Target, a histidine kinase/HSP90-like ATPase domain-containing protein from Pseudonocardiaceae: MDRADVELTLAARPAHLSTVRAVAKAIARPLPGLAVDLVIAVDEACGTLIARARRHALLVCRFVRDGDSVRFRAQVRSSAVTVPDHRSLYWRVVSSVTDTVATWVDGDGLLHVELRCRA

Starting minibinder, 71 residues: SSEEIDNLLEELSNNGGPEPSEFPGVDKIEVVVIELFKTDKVREYLIILYLYDKDGNLLKIVTIRVTLEKN

Predicted complex (target, then binder):
Amino acid sequence: MDRADVELTLAARPAHLSTVRAVAKAIARPLPGLAVDLVIAVDEACGTLIARARRHALLVCRFVRDGDSVRFRAQVRSSAVTVPDHRSLYWRVVSSVTDTVATWVDGDGLLHVELRCRA
Amino acid sequence: SSEEIDNLLEELSNNGGPEPSEFPGVDKIEVVVIELFKTDKVREYLIILYLYDKDGNLLKIVTIRVTLEKN
Repeated sequence: MDRADVELTLAARPAHLSTVRAVAKAIARPLPGLAVDLVIAVDEACGTLIARARRHALLVCRFVRDGDSVRFRAQVRSSAVTVPDHRSLYWRVVSSVTDTVATWVDGDGLLHVELRCRA
Repeated sequence: SSEEIDNLLEELSNNGGPEPSEFPGVDKIEVVVIELFKTDKVREYLIILYLYDKDGNLLKIVTIRVTLEKN
């Protein structure tokens, strides 16, 4: 298959990061040079979202592999009204392993991350 | 294709269980794979993980939707 689109929904709990990492690794398997960077990126992004999530929030993740790249989006219902500081470890780690990264809170109070890794 | 689903299931079996420190009670994971949609160019699956403790109590449900396209 040339394109894969995987949506993963689970409780926004640190215990579930291993599942997110496993999905990232599986979707990146046709692009082996990308897998390590993608796993690092999603682990940091989801860990950050989980830390800011409301109680009982769901973490919704979506991976899209298309050609030589993977786009990842994730969201949680957030207890925070601001995104992580651009000088934070979060931004330094994620930007170092991705082509692009965006983090925002929408009008409904969802905190989002969108990122892309290219091979 | 079935190869990508097999790869995903392999990764989940090997590495996808919850962190022991967060869910030390997980003993068994049941996996259900449901084919939602199939054409010559598109396959769509719903994968449901049921996580149980050693006494058989359901601890958690994880849902994964997979869409694979050929082009």

The site combined a target strand with a neighboring helix. The binder's third strand paired with the target backbone from Asp2 to Thr9, while its first helix and the following loop lay against target residues from Arg13 to Arg29. All structures and binding outcomes here were computed, not measured. Each step was compared with the parent sequence, meaning the best design up to that point.

## Step 1: E19R+I64L

E19R+I64L was predicted to diminish binding. Binder Glu19, in the loop, had formed a salt bridge with target Arg21, and binder Ile64, in the third strand, had rested against target Leu8. The variant could not be placed reliably. Charge repulsion or the loss of a strand-favoring, beta-branched side chain could have been responsible, but the two were not separated.

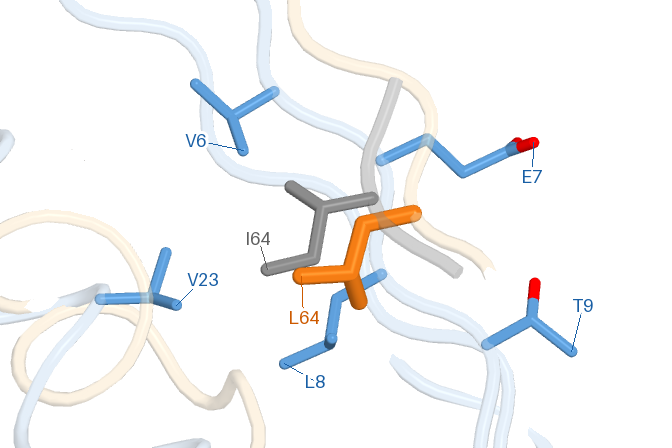
I64L overlaid on the parent pose near target Val6, Leu8 and Val23, with the old side chain gray, the new one orange and target residues blue. The close-ups each come from a single predicted structure, whose polar contacts are dashed; some don't hold up in repeat predictions, and the text doesn't count them.

## Step 2: S1Y

With S1Y, predicted binding was unchanged. The binder's terminal Ser1 had only grazed target Met1, and tyrosine found no lasting partner for its ring. The mutation was not kept.

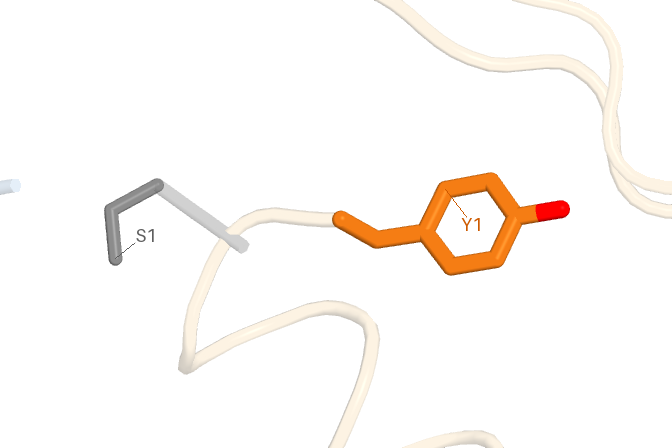
S1Y, with the old binder overlaid on the new pose and no target residue near enough to draw.

## Step 3: R65E

The R65E variant was expected to be a weaker binder. Binder Arg65, in the third strand, had paired through its backbone with target Glu7, and the variant had no dependable binding arrangement. Glutamate can make the same backbone bond, so the cost may have come from placing two acidic side chains together.

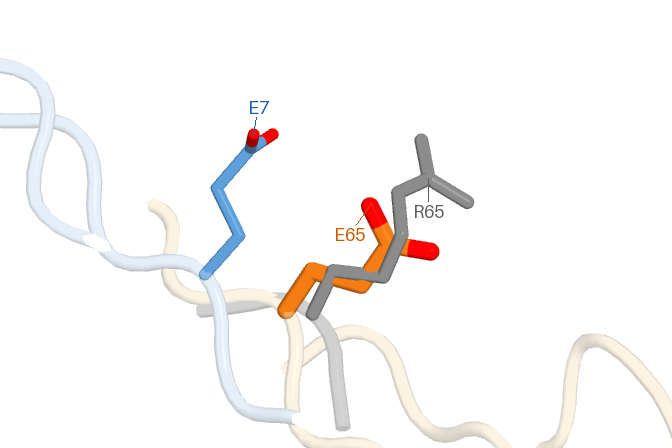
R65E overlaid on the parent pose beside target Glu7.

## Step 4: E22K

E22K was predicted to be harmful. In the binder's loop, Glu22 had made a salt bridge with target Arg13 and leaned on target Pro14 and Ala15. The variant's position was uncertain, but lysine plausibly turned an attraction to this arginine-bearing region into repulsion.

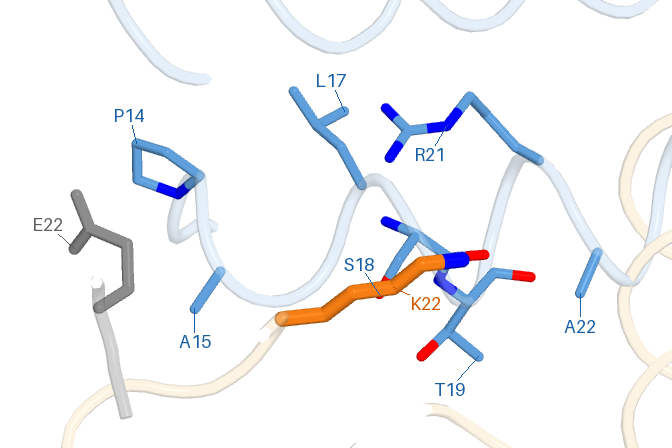
E22K overlaid on the parent pose near target Pro14, Ala15, Ser18 and Arg21.

## Step 5: P18I+L68V

Predicted binding was reduced by P18I+L68V. Binder Pro18 had sat against target Ala15, and binder Leu68 against target Met1 and Ala4. Replacing proline can loosen a loop, and valine reaches less far from a strand than leucine. With two mutations and no trustworthy complex, the cause remained open.

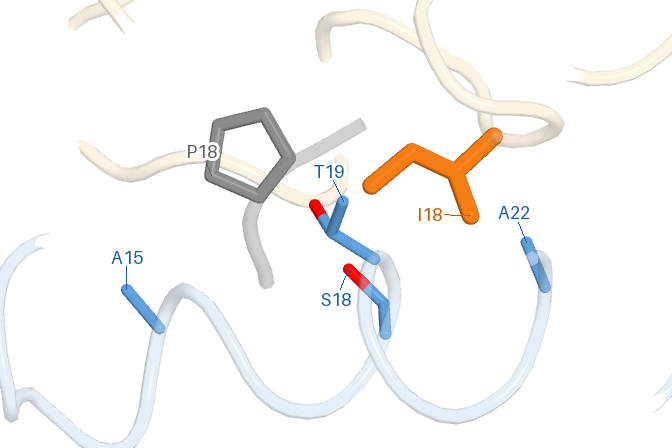
P18I overlaid on the parent pose near target Ala15, Ser18, Thr19 and Ala22.

## Step 6: R65V

R65V was predicted to diminish binding. No reliable placement emerged to show whether the backbone bond to target Glu7 survived. Valine is uncharged and suits strands, so repulsion could not explain both mutations at binder position 65. More likely, arginine's long, positive side chain was itself useful beside the target's glutamate.

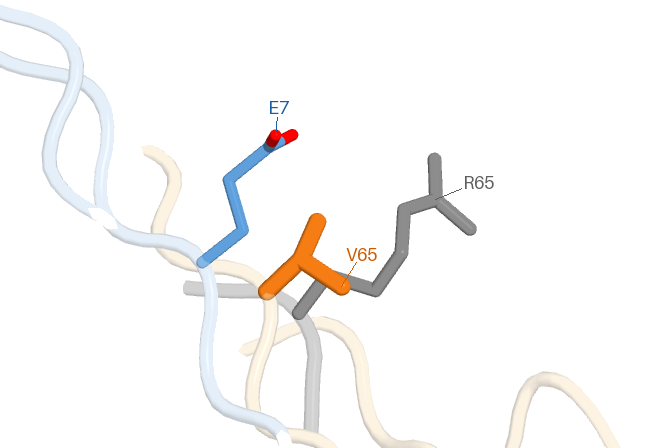
R65V overlaid on the parent pose beside target Glu7.

## Step 7: I64H

I64H was expected to give a weaker binder. Binder Ile64 had met target Leu8 in a nonpolar contact, which a polar histidine ring probably suited poorly, although the variant could not be positioned with confidence. The starting design was still the parent sequence.

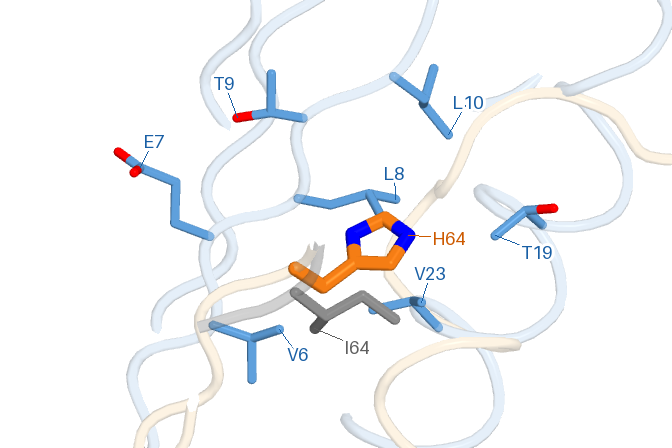
I64H overlaid on the parent pose near target Val6, Leu8, Leu10 and Val23.

## Step 8: K60D

K60D was predicted to boost binding greatly. Lys60, in the binder's third strand, had simply lain against target His16. Aspartate hydrogen-bonded to that histidine and formed a salt bridge with target Arg13. Exchanging a positive charge for a negative one near an arginine apparently far outweighed the loss of a hydrogen bond from binder Asn7 to target Arg29. This variant became the parent sequence.

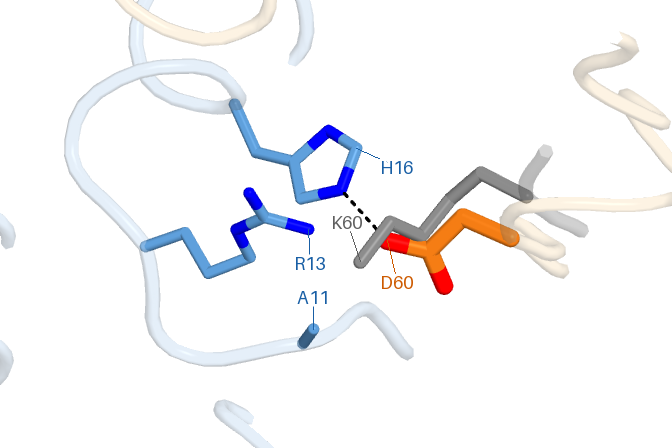
K60D with target Ala11, Arg13 and His16.

## Step 9: E4D+K70Y

E4D+K70Y left predicted binding essentially unchanged. In the binder's first helix, the shorter Asp4 lost the salt bridge that Glu4 had made with target Arg65. Binder position 70 only skimmed target Met1 and Asp2 with either side chain, and binder Arg43 left Met1. The lost contacts seemed dispensable, and neither mutation was kept.

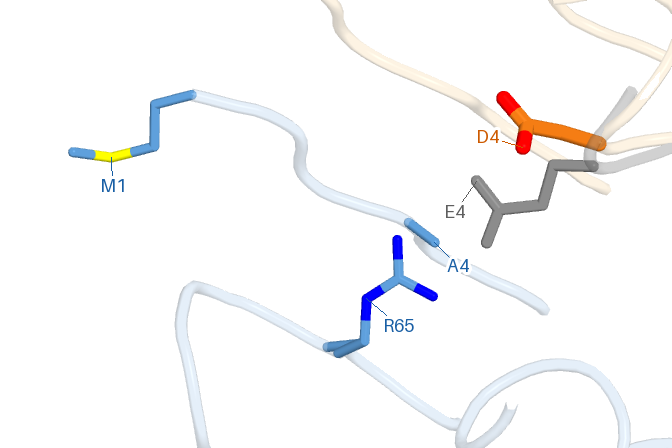
E4D with target Met1, Ala4 and Arg65.

## Step 10: L8Y+L49S

L8Y+L49S was predicted to be harmful. On the binder's helix, Leu8 had contacted target Val23 and Ala26, whereas Tyr8 contacted Ala26 and Ile27. In its second strand, Ser49 lost leucine's faint contact with target Thr19. The binder's loop gained a contact with target His16 but lost packing against Ala15 and its salt bridge to Arg21. The bulky ring may have shifted the binder, or serine may have loosened its fold.

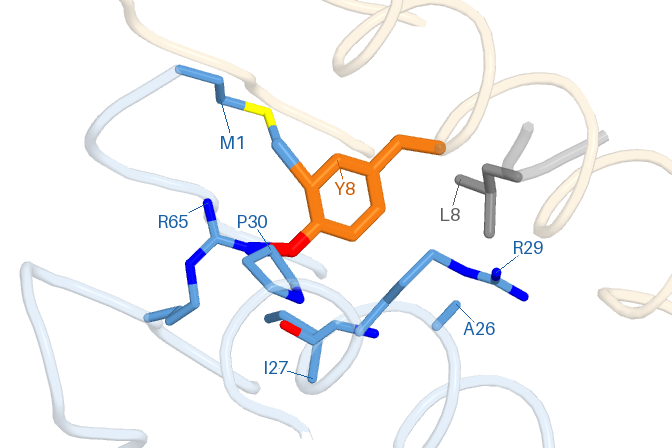
L8Y near target Ala26, Ile27 and Arg29, with the old binder overlaid on the new pose.

## Step 11: F23I

F23I reduced predicted binding. The binder's loop residue Phe23 had covered target Arg13 and Ala15, but the smaller isoleucine reached only Ala15, and binder Pro18 lost its hold on that alanine. In this parent sequence, nothing appeared to replace the missing packing.

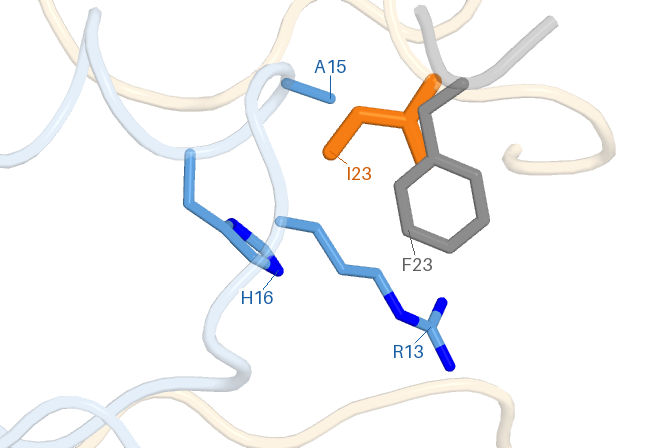
F23I with target Arg13, Ala15 and His16.

## Step 12: E69V

E69V was predicted to be harmless, though it brought no gain and was not kept. Valine gave up binder Glu69's salt bridge and packing with target Arg3 but retained the backbone bonds to Asp2 and Arg3. Binder Phe23 also picked up a contact with target His16. At this end of the strand, backbone pairing seemed to matter more than charge.

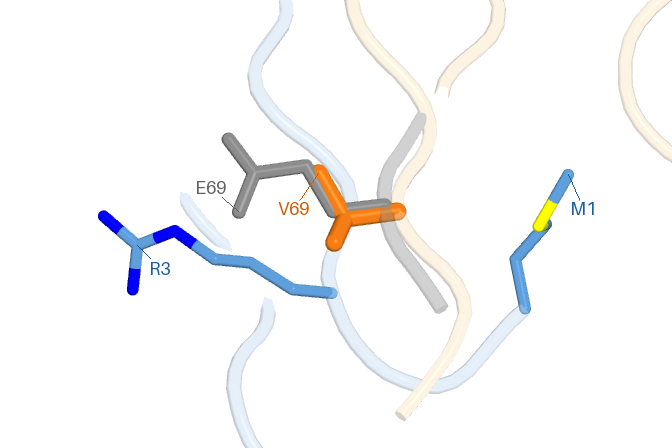
E69V with target Met1 and Arg3.

## Step 13: I5Q

The I5Q variant was expected to be a stronger binder. Ile5, in the binder's helix, had lacked a stable target partner, whereas glutamine's amide hydrogen-bonded to target Asp2. Binder Ser1 also bonded to Asp2, and binder Leu12 settled against target Val23 and Ala26, while binder Asn7, Leu8 and Glu11 each lost some packing. The benefit may have come from this reseating of the helix as well as the new polar contact. I5Q joined K60D in the parent sequence.

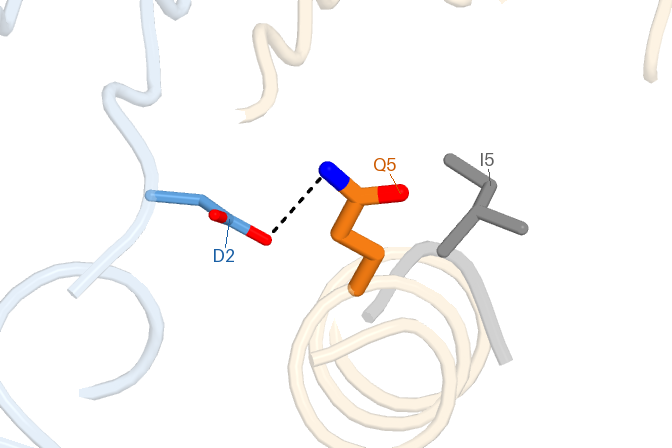
I5Q beside target Asp2, with the old binder overlaid on the new pose.

## Step 14: E22D+L59A

With E22D+L59A, predicted binding was reduced. Binder Glu22 had by now formed a salt bridge with target Arg21, but Asp22 merely brushed Ala15 and Ser18. Binder Gln5 and Glu19 lost contacts with target Asp2 and Ser18, respectively, while binder Asn71 gained one with Met1. Aspartate was perhaps too short for the bridge. Binder position 59 had no steady target contact in either form, though alanine could have destabilized its strand.

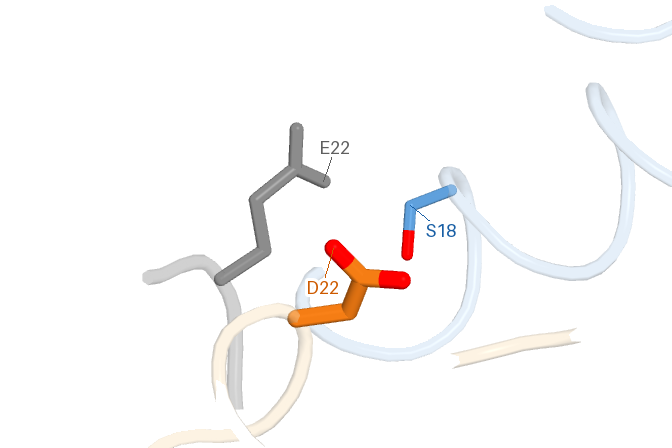
E22D beside target Ser18, with the old binder overlaid on the new pose.

## Step 15: F23I

In the parent sequence containing Gln5, F23I left predicted binding about the same. Binder Phe23 had packed against target Arg13, Ala15 and His16, and isoleucine made only glancing contacts. However, binder Pro18, Glu22 and Pro24 gained contacts with target Thr19, Ser18 and Ala15, respectively. These gains, absent in step 11, may have offset both the missing ring and contacts lost at binder Gln5, Leu12 and Glu19. The parent sequence stayed as it was.

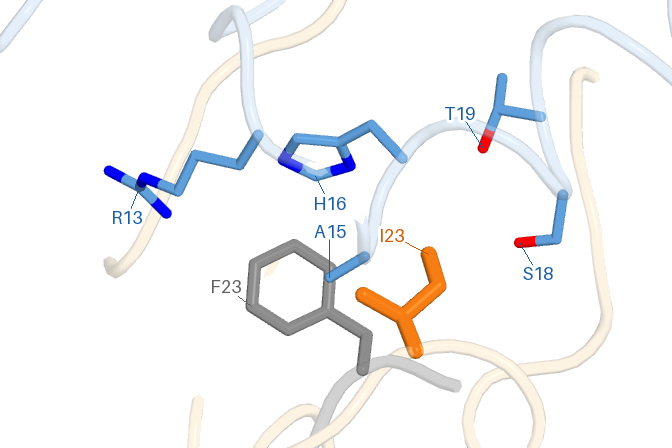
F23I with target Arg13, Ala15, His16, Ser18 and Thr19.

## Step 16: P18V+F23I

P18V+F23I was predicted to be helpful, and both mutations were kept. Binder Pro18 had only skimmed the target helix, whereas Val18 packed against its Ser18. Binder Ile23 again touched lightly, Pro24 met target Ala15, and Glu22 replaced Glu19 in bonding to target Ser18. Binder Gln5 switched from target Asp2 to the backbone of Arg3.

Because F23I alone had been neutral in this parent sequence, the gain pointed to Val18, at least alongside Ile23. The similar P18I in step 5 had a different parent sequence and partner mutation, so the benefit could not be generalized to any branched residue.

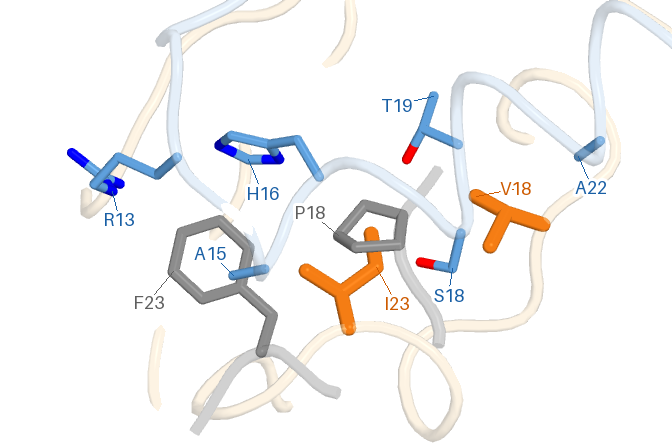
P18V+F23I with target Arg13, Ala15, His16, Ser18, Thr19 and Ala22.

## The design and its interface

The best design overall carried I5Q+P18V+F23I+K60D and was expected to be a far stronger binder than the start, with a confidently modelled interface: SSEEQDNLLEELSNNGGVEPSEIPGVDKIEVVVIELFKTDKVREYLIILYLYDKDGNLLDIVTIRVTLEKN

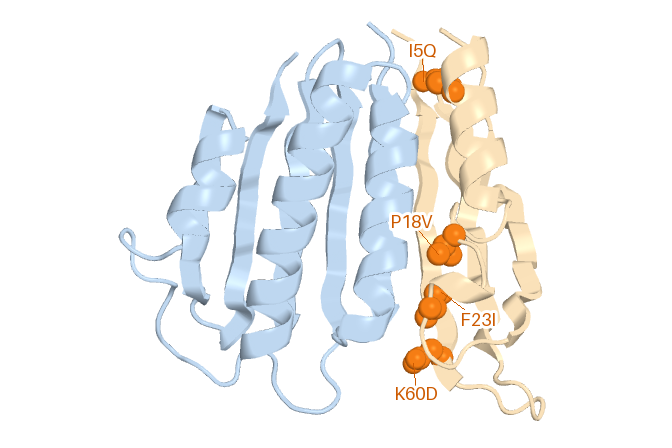
The whole complex, with the target pale blue, the binder pale orange and the side chains of I5Q+P18V+F23I+K60D as orange spheres.

The predictions favored a binder strand paired with the target's strand, with nonpolar Val62, Ile64, Val66 and Leu68 facing target Leu10, Leu8, Val6 and Ala4. They also favored complementary charges along it: above all an acidic binder residue 60 beside target Arg13 and His16, and arginine at 65 beside target Glu7.

On the binder's helix, the preferred design offered a polar Gln5 to the target's N-terminus and leucines at 8 and 12 to the nonpolar patch around target Ala26. In the loop, it combined Val18 with Ile23 and retained glutamate at 22.

The predictions argued against lysine at binder positions 22 and 60, histidine at 64, and glutamate or valine at 65, as well as shrinking Phe23 without compensating loop contacts. Binder positions 1, 4, 69 and 70 tolerated the mutations tried, with little effect on predicted binding.